# Binding the Strands and Loops of a tRNA Stabilizing Factor

A surface that mixes charged side chains, exposed backbone and a little nonpolar area poses an awkward problem: a binder must make up for the water it displaces from each polar group. The RQC P-site tRNA stabilizing factor from Clostridia presents such a surface where a helix end meets strands and loops. The binder here is an antibody Fv.

Target sequence: MRLDKFLKLSRLIKRRTVAKEACDKGMVSVNGKVAKAGDILKVGDIIEIDFGTRVIKAEVLDLKEHALKEDAEKMYRLI

Starting design: VH: QVQLKQSGPGLVQPSQSLSITCTVSGFSLTNNFVHWVRQSPGKGLEWLGVIYIGGPTDYNTPFTSRLSINKDNSKSQVFFKMNSLQSNDTAIYYCARGKLGNILIFDYWGQGTLVTVSA VL: DILLTQSPVILSVSPGERVSFSCRASQSIDYYLHWYQQRTNGSPRLLIKYTNQLVSGIPSRFSGSGSGTDFTLSINSVESEDIADYYCQQTFQLPLTFGAGTKLELK

Predicted structure:
């Protein structure tokens, strides 16, 4: 699953414009390396998003495409 | 070894432009952020702006109309340009590194460039 | 903009004494307060990040505490190499702001 699609489906970043800005600014890393929107995720990947004013760190748990909003929080675990 | 090396000191006439080149080594501009900070007797340390890994910038509001930060990743260079200098722009100008995980905290600084604007 | 007020302006101490530097924020900044050292003719050097996290390579005699609006940098036994100006910085919001500094001098 692409990083940008994961961020959208998981709602790890609630506002889509903020998620796009973070990727464009290079604020997102996967396993300690700066990531692009098109990077392919796997289960167990560690995503870090550094907004400067706060940092979000999460482990990828599930990459299934879910239709329900309630399933979005099950896609990751906050660290 | 991480290093930020700045172009030398400058005397600038009122209303002219300031240009400083920050050349970095020991890290890549594709993985790190560069900030600019100045230090003056009147205002102390003052954050001017940042260039992000991807190329976007944020500027401190008073400088938005006259500040431009650019970079060349392949040359490991960051370019600072400020227009319309006045005497109160006399300061030491620094480039400083923010790294992913701590993008707004400056773990390495350049040596500083003293800029004097003649009265 | 978030104002950071440092006090006192100057600290005069004898070698081996404990010293504390105060930084007060105009609004809560949680723990998003960082400390820098600047020796004469030098560039700022990061000492402590996020209130109390000692940066690698910084001597353990430095420590930080506080939260919200009131923050403290401490040196538990001052050495001659600690003669410098000390600045706090907040990263809670843009624009980033610094305190005016506290000068440490030895008697």
């Amino acid at each position: 699953m692409r990083l940008d699609k994961f961020l959208k489906l998981s709602r790890l970043i609630k506002r889509r414009t903020v998620a796009k800005e973070a990727c464009d600014k290079g604020m997102v890393s996967v396993n300690g390396k700066v990531a692009k929107a098109g990077d392919i995720l796997k289960v167990g990947d560690i995503i870090e998003i550094d907004f400067g004013t706060r940092v979000i760190k999460a482990e990828v748990l599930d990459l299934k495409e879910h239709a329900l909003k309630e399933d979005a929080e099950k896609m990751y675990r906050l660290i | 070894q991480v290093q930020l090396k700045q172009s030398g000191p400058g005397l600038v006439q009122p209303s002219q432009s300031l240009s400083i080149t920050c050349t970095v080594s020991g890290f890549s501009l594709t993985n790190n952020f560069v900030h600019w900070v100045r230090q003056s007797p009147g205002k102390g340390l003052e954050w001017l702006g940042v260039i992000y890994i991807g190329g976007p910038t944020d500027y401190n509001t008073p400088f938005t109309s006259r500040l431009s930060i650019n970079k060349d990743n392949s040359k490991s260079q960051v370019f600072f340009k400020m227009n319309s200098l006045q005497s109160n722009d006399t300061a030491i100008y620094y480039c400083a590194r923010g790294k992913l995980g701590n993008i707004l905290i400056f773990d390495y600084w350049g040596q500083g460039t003293l800029v004097t604007v003649s009265a | 903009d978030i104002l950071l007020t440092q006090s006192p302006v100057i600290l005069s101490v004898s070698p081996g004494e404990r010293v504390s530097f105060s930084c007060r924020a105009s609004q809560s900044i949680d723990y998003y307060l960082h400390w820098y050292q600047q020796r004469t003719n030098g560039s700022p050097r990061l000492l402590i990040k996020y209130t109390n996290q000692l940066v690698s390579g910084i001597p353990s005699r430095f420590s930080g505490s506080g939260s919200g609006t009131d923050f403290t940098l401490s040196i538990n036994s001052v050495e001659s190499e600690d003669i410098a100006d000390y600045y706090c910085q907040q990263t809670f919001q843009l624009p980033l702001t610094f305190g005016a500094g506290t000068k440490l001098e030895l008697k």

All structures and binding effects described here are computed predictions, not measurements. Binder residues are marked HC (heavy chain) or LC (light chain), and unmarked residues belong to the target. Numbering is sequential along each chain. Each round mutates the template, the best design so far.

## The helix end and the Asp50 strand

In round 1, HC Y52D appears to compromise predicted binding severely. HC Tyr52, in CDR-H2, rests against Lys25 and Met27, whereas the aspartate variant cannot be placed reliably. A small carboxylate probably cannot replace a ring that covers methionine and the hydrocarbon stem of lysine.

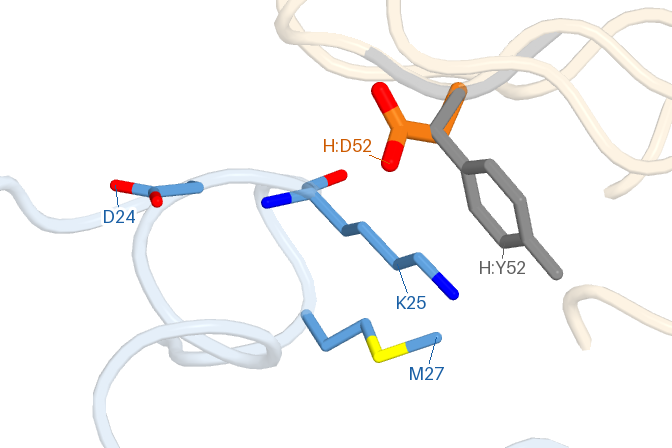
HC Y52D is overlaid on the template's pose near Asp24, Lys25 and Met27, with the old side chain gray, the new one orange and target residues blue. Here and below, any dashes link polar atoms that lie close in one sampled model; the text counts only contacts that most of the models share.

With HC Y52H + HC N102H in round 2, modelled binding weakens. The template uses HC Tyr52 for packing and the backbone of HC Asn102 to hydrogen-bond with Asp50. The variant has no dependable pose, and neither histidine can be blamed individually.

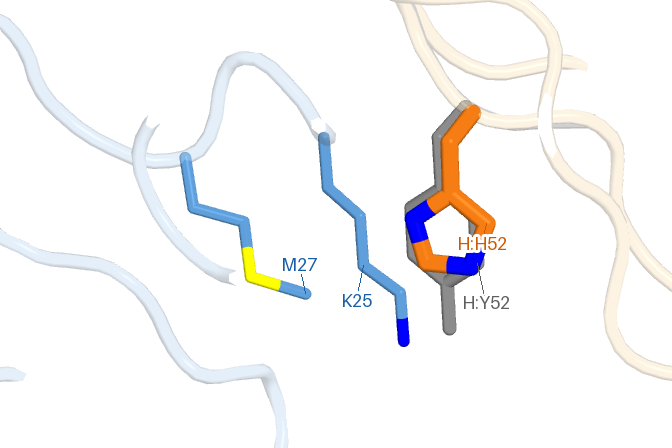
HC Y52H is overlaid on the template's pose beside Lys25 and Met27.

With HC G101L in place in round 3, the binder is predicted to outbind the template. This CDR-H3 position keeps its backbone hydrogen bond to Asp50 and gains a side chain that lies against Glu48. The added packing plausibly outweighs the lost contact between HC Ile103 and Gly52. The mutation is carried forward.

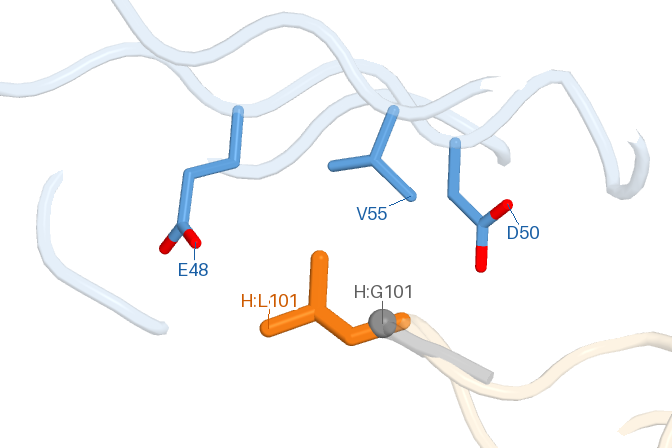
HC G101L is shown with Glu48, Asp50 and Val55.

## The Thr53 loop and the strand face

The predicted consequence of LC Y32F in round 4 is weakened binding. LC Tyr32, in CDR-L1, initially hydrogen-bonds to the Thr53 backbone, but in the current template it leans on Arg54. Phenylalanine contacts Thr53 instead. That shift does not clearly explain the loss, and the tyrosine stays.

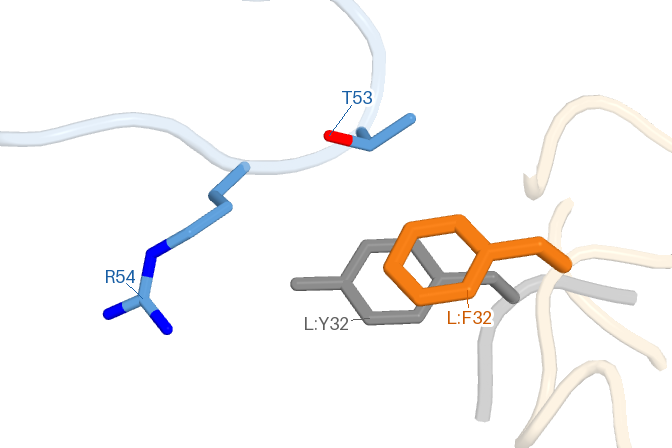
LC Y32F is shown with Thr53 and Arg54.

In round 5, HC G54R + HC L100F + LC Y32L is predicted to enhance affinity. HC Arg54 lies along Asp24, Lys25 and Gly26, which glycine only grazes, and reaches Lys36. HC Phe100 keeps leucine's contacts with Met27 and Ser29 and adds Val28, Glu48 and Asp50. LC Leu32 trades Arg54 for Thr53, while HC Ile53 loses Gly26. Broader coverage may explain the gain, though no single mutation can claim it. All three enter the template.

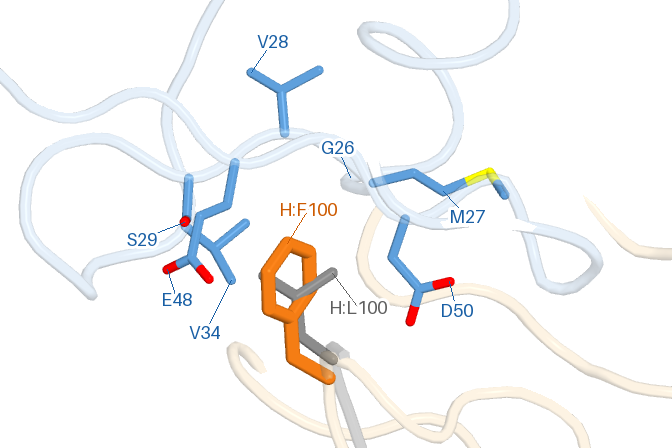
HC L100F is shown with Met27, Val28, Ser29, Glu48 and Asp50.

In round 6, HC F100R + LC F92Q appears to compromise computed binding. HC Arg100 forms a salt bridge with Glu48 and a hydrogen bond to the Gly32 backbone, but gives up the ring's broad packing. LC position 92 merely brushes Thr53 either way, so the missing ring is the likelier cause.

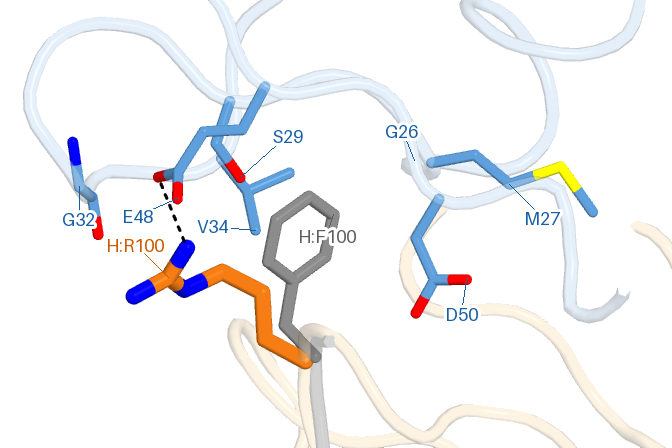
HC F100R is shown with Met27, Ser29, Gly32 and Glu48.

## Around Lys25 and Glu48

With HC D58N in round 7, predicted binding weakens. HC Asp58 forms a salt bridge with Lys25, while the similarly sized but neutral asparagine holds no lasting contact. The charge itself seems to matter.

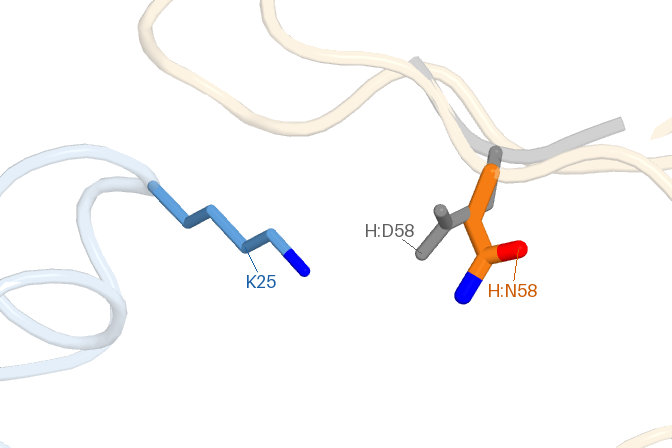
HC D58N is shown with Lys25.

With HC L101I in place in round 8, the binder is expected to roughly match the template. Both isomers touch Glu48 and Val55 and keep the backbone hydrogen bond to Asp50, suggesting that branching matters little here. Leucine stays.

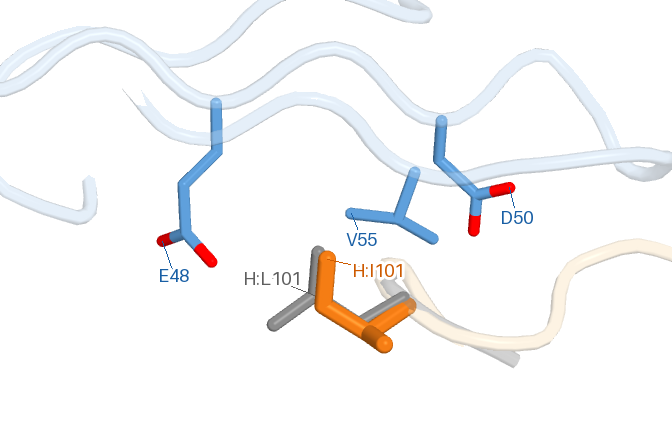
HC L101I is shown with Glu48, Asp50 and Val55.

The computed consequence of HC Y52P in round 9 is weakened binding. Proline retains Lys25 but loses Met27. Its neighbors also adjust: HC Ile53 regains Gly26, HC Pro56 leaves Lys25, and HC Arg54 exchanges packing against Asp24 and Gly26 for hydrogen bonds to the Lys25 and Ala35 backbones. The new contacts apparently do not repay the lost packing.

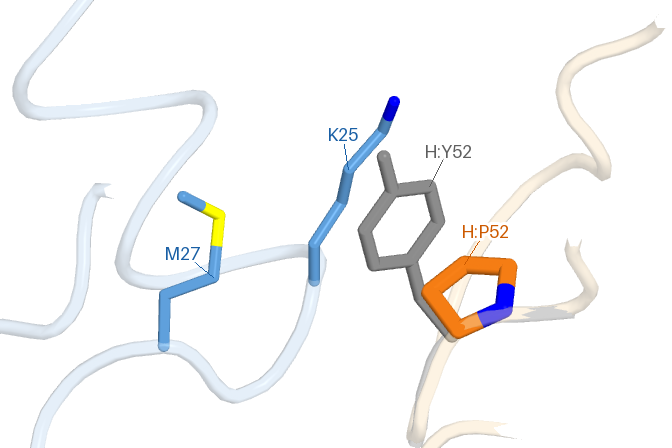
HC Y52P is shown with Lys25 and Met27.

In round 10, HC F100Y + HC L101I + HC I103V is predicted to reduce affinity sharply. The template residues together cover Met27, Glu48, Asp50 and their neighbors, but the variant yields no trustworthy pose. Since HC L101I is tolerated alone, suspicion falls on the added hydroxyl, the shorter valine or the combination.

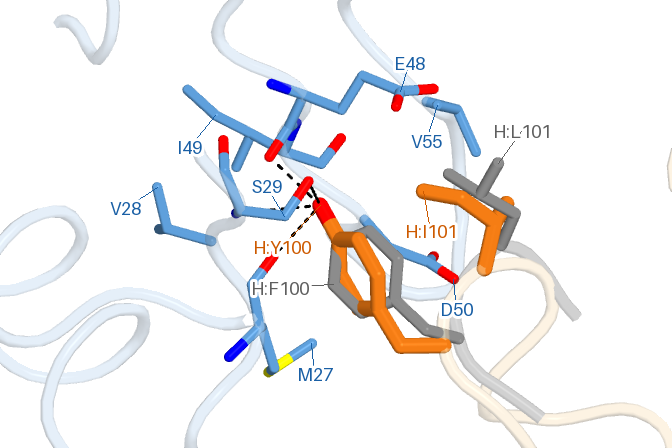
HC F100Y + HC L101I is shown with Met27, Ser29, Glu48, Asp50 and Val55.

## CDR-H2 and the Gly26 loop

In round 11, HC R54L appears to boost modelled binding. Leucine keeps the contacts with Asp24, Lys25 and Gly26, although not that with Lys36. Removing a positive charge near these lysines may relieve repulsion while preserving packing. Leucine joins the template.

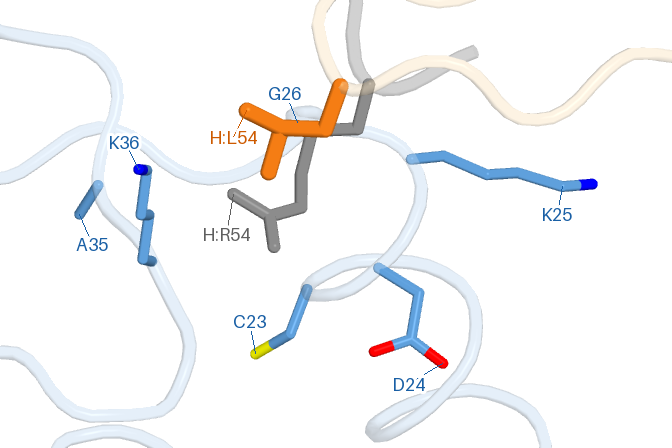
HC R54L is shown with Asp24, Lys25, Gly26 and Lys36.

With HC I53R + HC L104Y in round 12, predicted binding improves. HC Arg53 gives up isoleucine's backbone hydrogen bond to Lys25, but bonds to Ser29 and the backbones of Gly26 and Val28 while lying against Gly26 and Val34. HC Leu54 now reaches Val34 too. HC Tyr104 touches Gly52, just as leucine does. The arginine's polar network is the more visible explanation, but its effect is not isolated. Both mutations are kept.

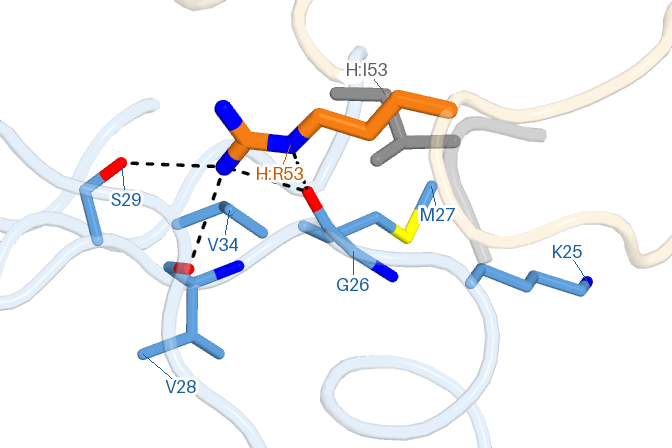
HC I53R is shown with Gly26, Val28, Ser29 and Val34.

With HC Y52R in place in round 13, the binder is expected to fall far below the template. No credible pose emerges to replace tyrosine's packing against Lys25 and Met27. A flexible cation beside a lysine is probably a poor substitute for the ring.

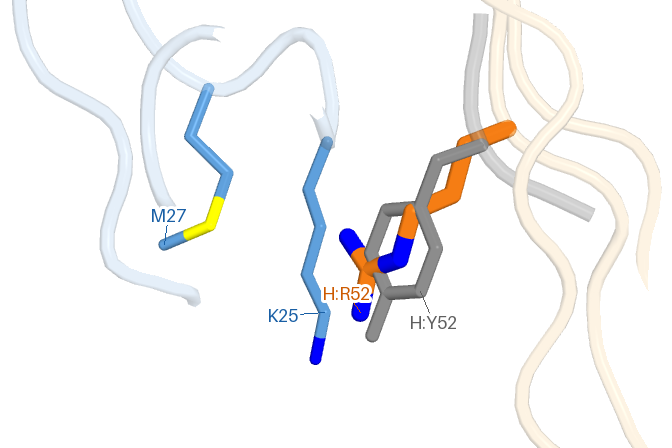
HC Y52R is shown with Lys25 and Met27.

## CDR-H3 and the acidic strand

The modelled consequence of HC L101K in round 14 is essentially preserved binding. Lysine turns packing against Glu48 into a salt bridge and keeps the Val55 contact and the backbone bond to Asp50. HC Ile103, however, loses the backbone bond it makes to Asp50 in the template. These effects may cancel, and leucine stays.

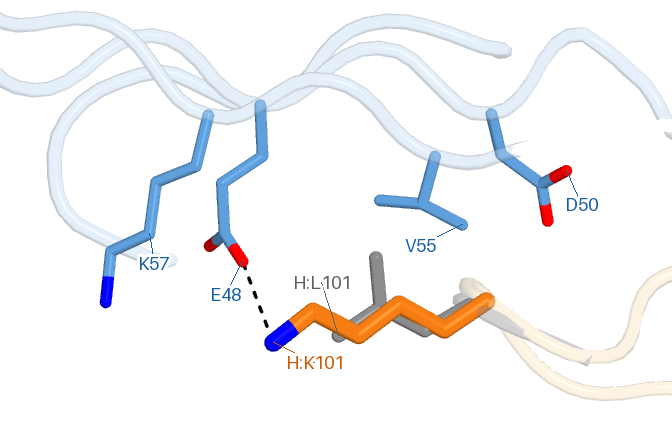
HC L101K is shown with Glu48, Asp50, Val55 and Lys57.

In round 15, HC R53S + HC L101H + HC I103K is predicted to reduce affinity greatly. HC Ser53 only skims the surface where arginine forms hydrogen bonds. HC His101 bonds to Glu48 but loses Val55 and Asp50, HC Asn102 also releases Asp50, and HC Tyr104 leaves Gly52. New polar contacts, including a salt bridge from HC Lys103 to Asp50 and a bond from HC Asn31 to the Val34 backbone, seem unable to compensate.

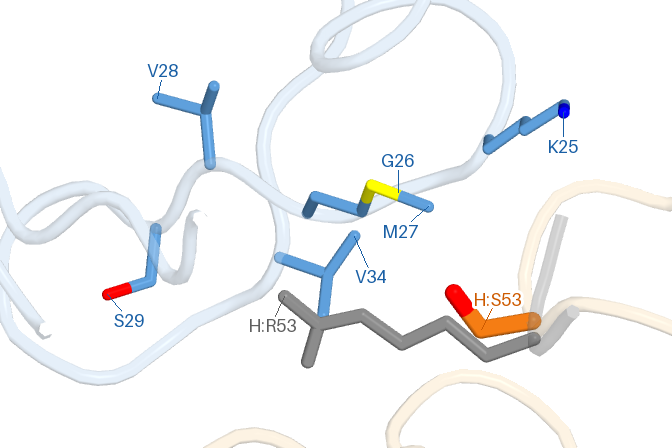
HC R53S is shown with Gly26, Val28, Ser29 and Val34.

In round 16, HC F100R + HC I103F + LC L32F appears to compromise predicted binding severely. HC Arg100 again trades broad packing for a Glu48 salt bridge, and HC Leu101 loses its Glu48 contact. HC Phe103 spreads onto Phe51 and Gly52 but lacks the backbone bond to Asp50, while LC position 32 still touches Thr53. The CDR-H3 mutations are the likelier culprits, though their shares are unknown.

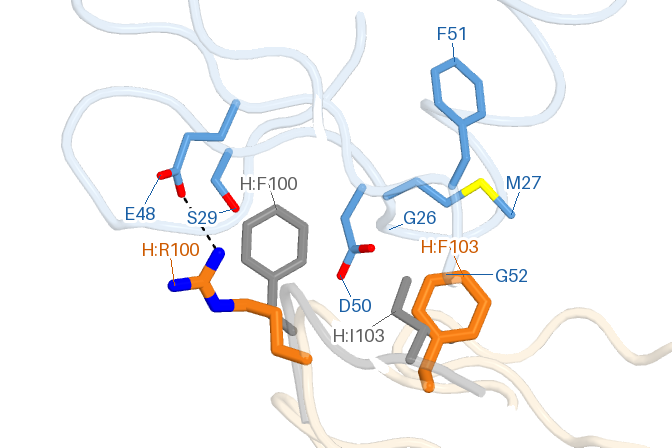
HC F100R + HC I103F is shown with Met27, Glu48, Asp50, Phe51 and Gly52.

## The assembled interface

The best design is the template from round 12, which differs from the start by HC I53R + HC G54L + HC L100F + HC G101L + HC L104Y + LC Y32L. Its interface is modelled with confidence, and it is predicted to bind far better than the starting design.

Final design: VH: QVQLKQSGPGLVQPSQSLSITCTVSGFSLTNNFVHWVRQSPGKGLEWLGVIYRLGPTDYNTPFTSRLSINKDNSKSQVFFKMNSLQSNDTAIYYCARGKFLNIYIFDYWGQGTLVTVSA VL: DILLTQSPVILSVSPGERVSFSCRASQSIDYLLHWYQQRTNGSPRLLIKYTNQLVSGIPSRFSGSGSGTDFTLSINSVESEDIADYYCQQTFQLPLTFGAGTKLELK

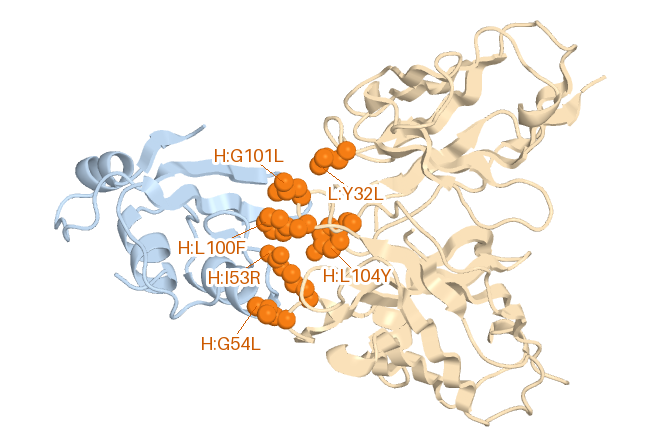
The whole complex shows the target in pale blue, the binder in pale orange and side chains that differ from the start as orange spheres.

Around Lys25 and Met27, the predictions favor HC Tyr52 for aromatic packing and HC Asp58 for its negative charge. They also favor nonpolar HC Leu54 at the helix end and, as part of a paired mutation, HC Arg53 as a long hydrogen-bond donor to exposed backbone.

Across the strands, they favor designs with the ring of HC Phe100, aliphatic HC Ile103 against Met27, and backbone hydrogen bonds from HC positions 101 to 103 to Asp50. HC position 101 benefits from a side chain that reaches Glu48, with leucine, isoleucine and lysine faring similarly. HC Tyr104 and LC Leu32 cover Gly52 and Thr53, though their individual value is unresolved.

The predictions argue against replacing HC Tyr52, neutralizing HC Asp58, or adopting combinations that put arginine at HC position 100. On this charged surface, a new salt bridge is not expected to repay the loss of close packing and backbone hydrogen bonds.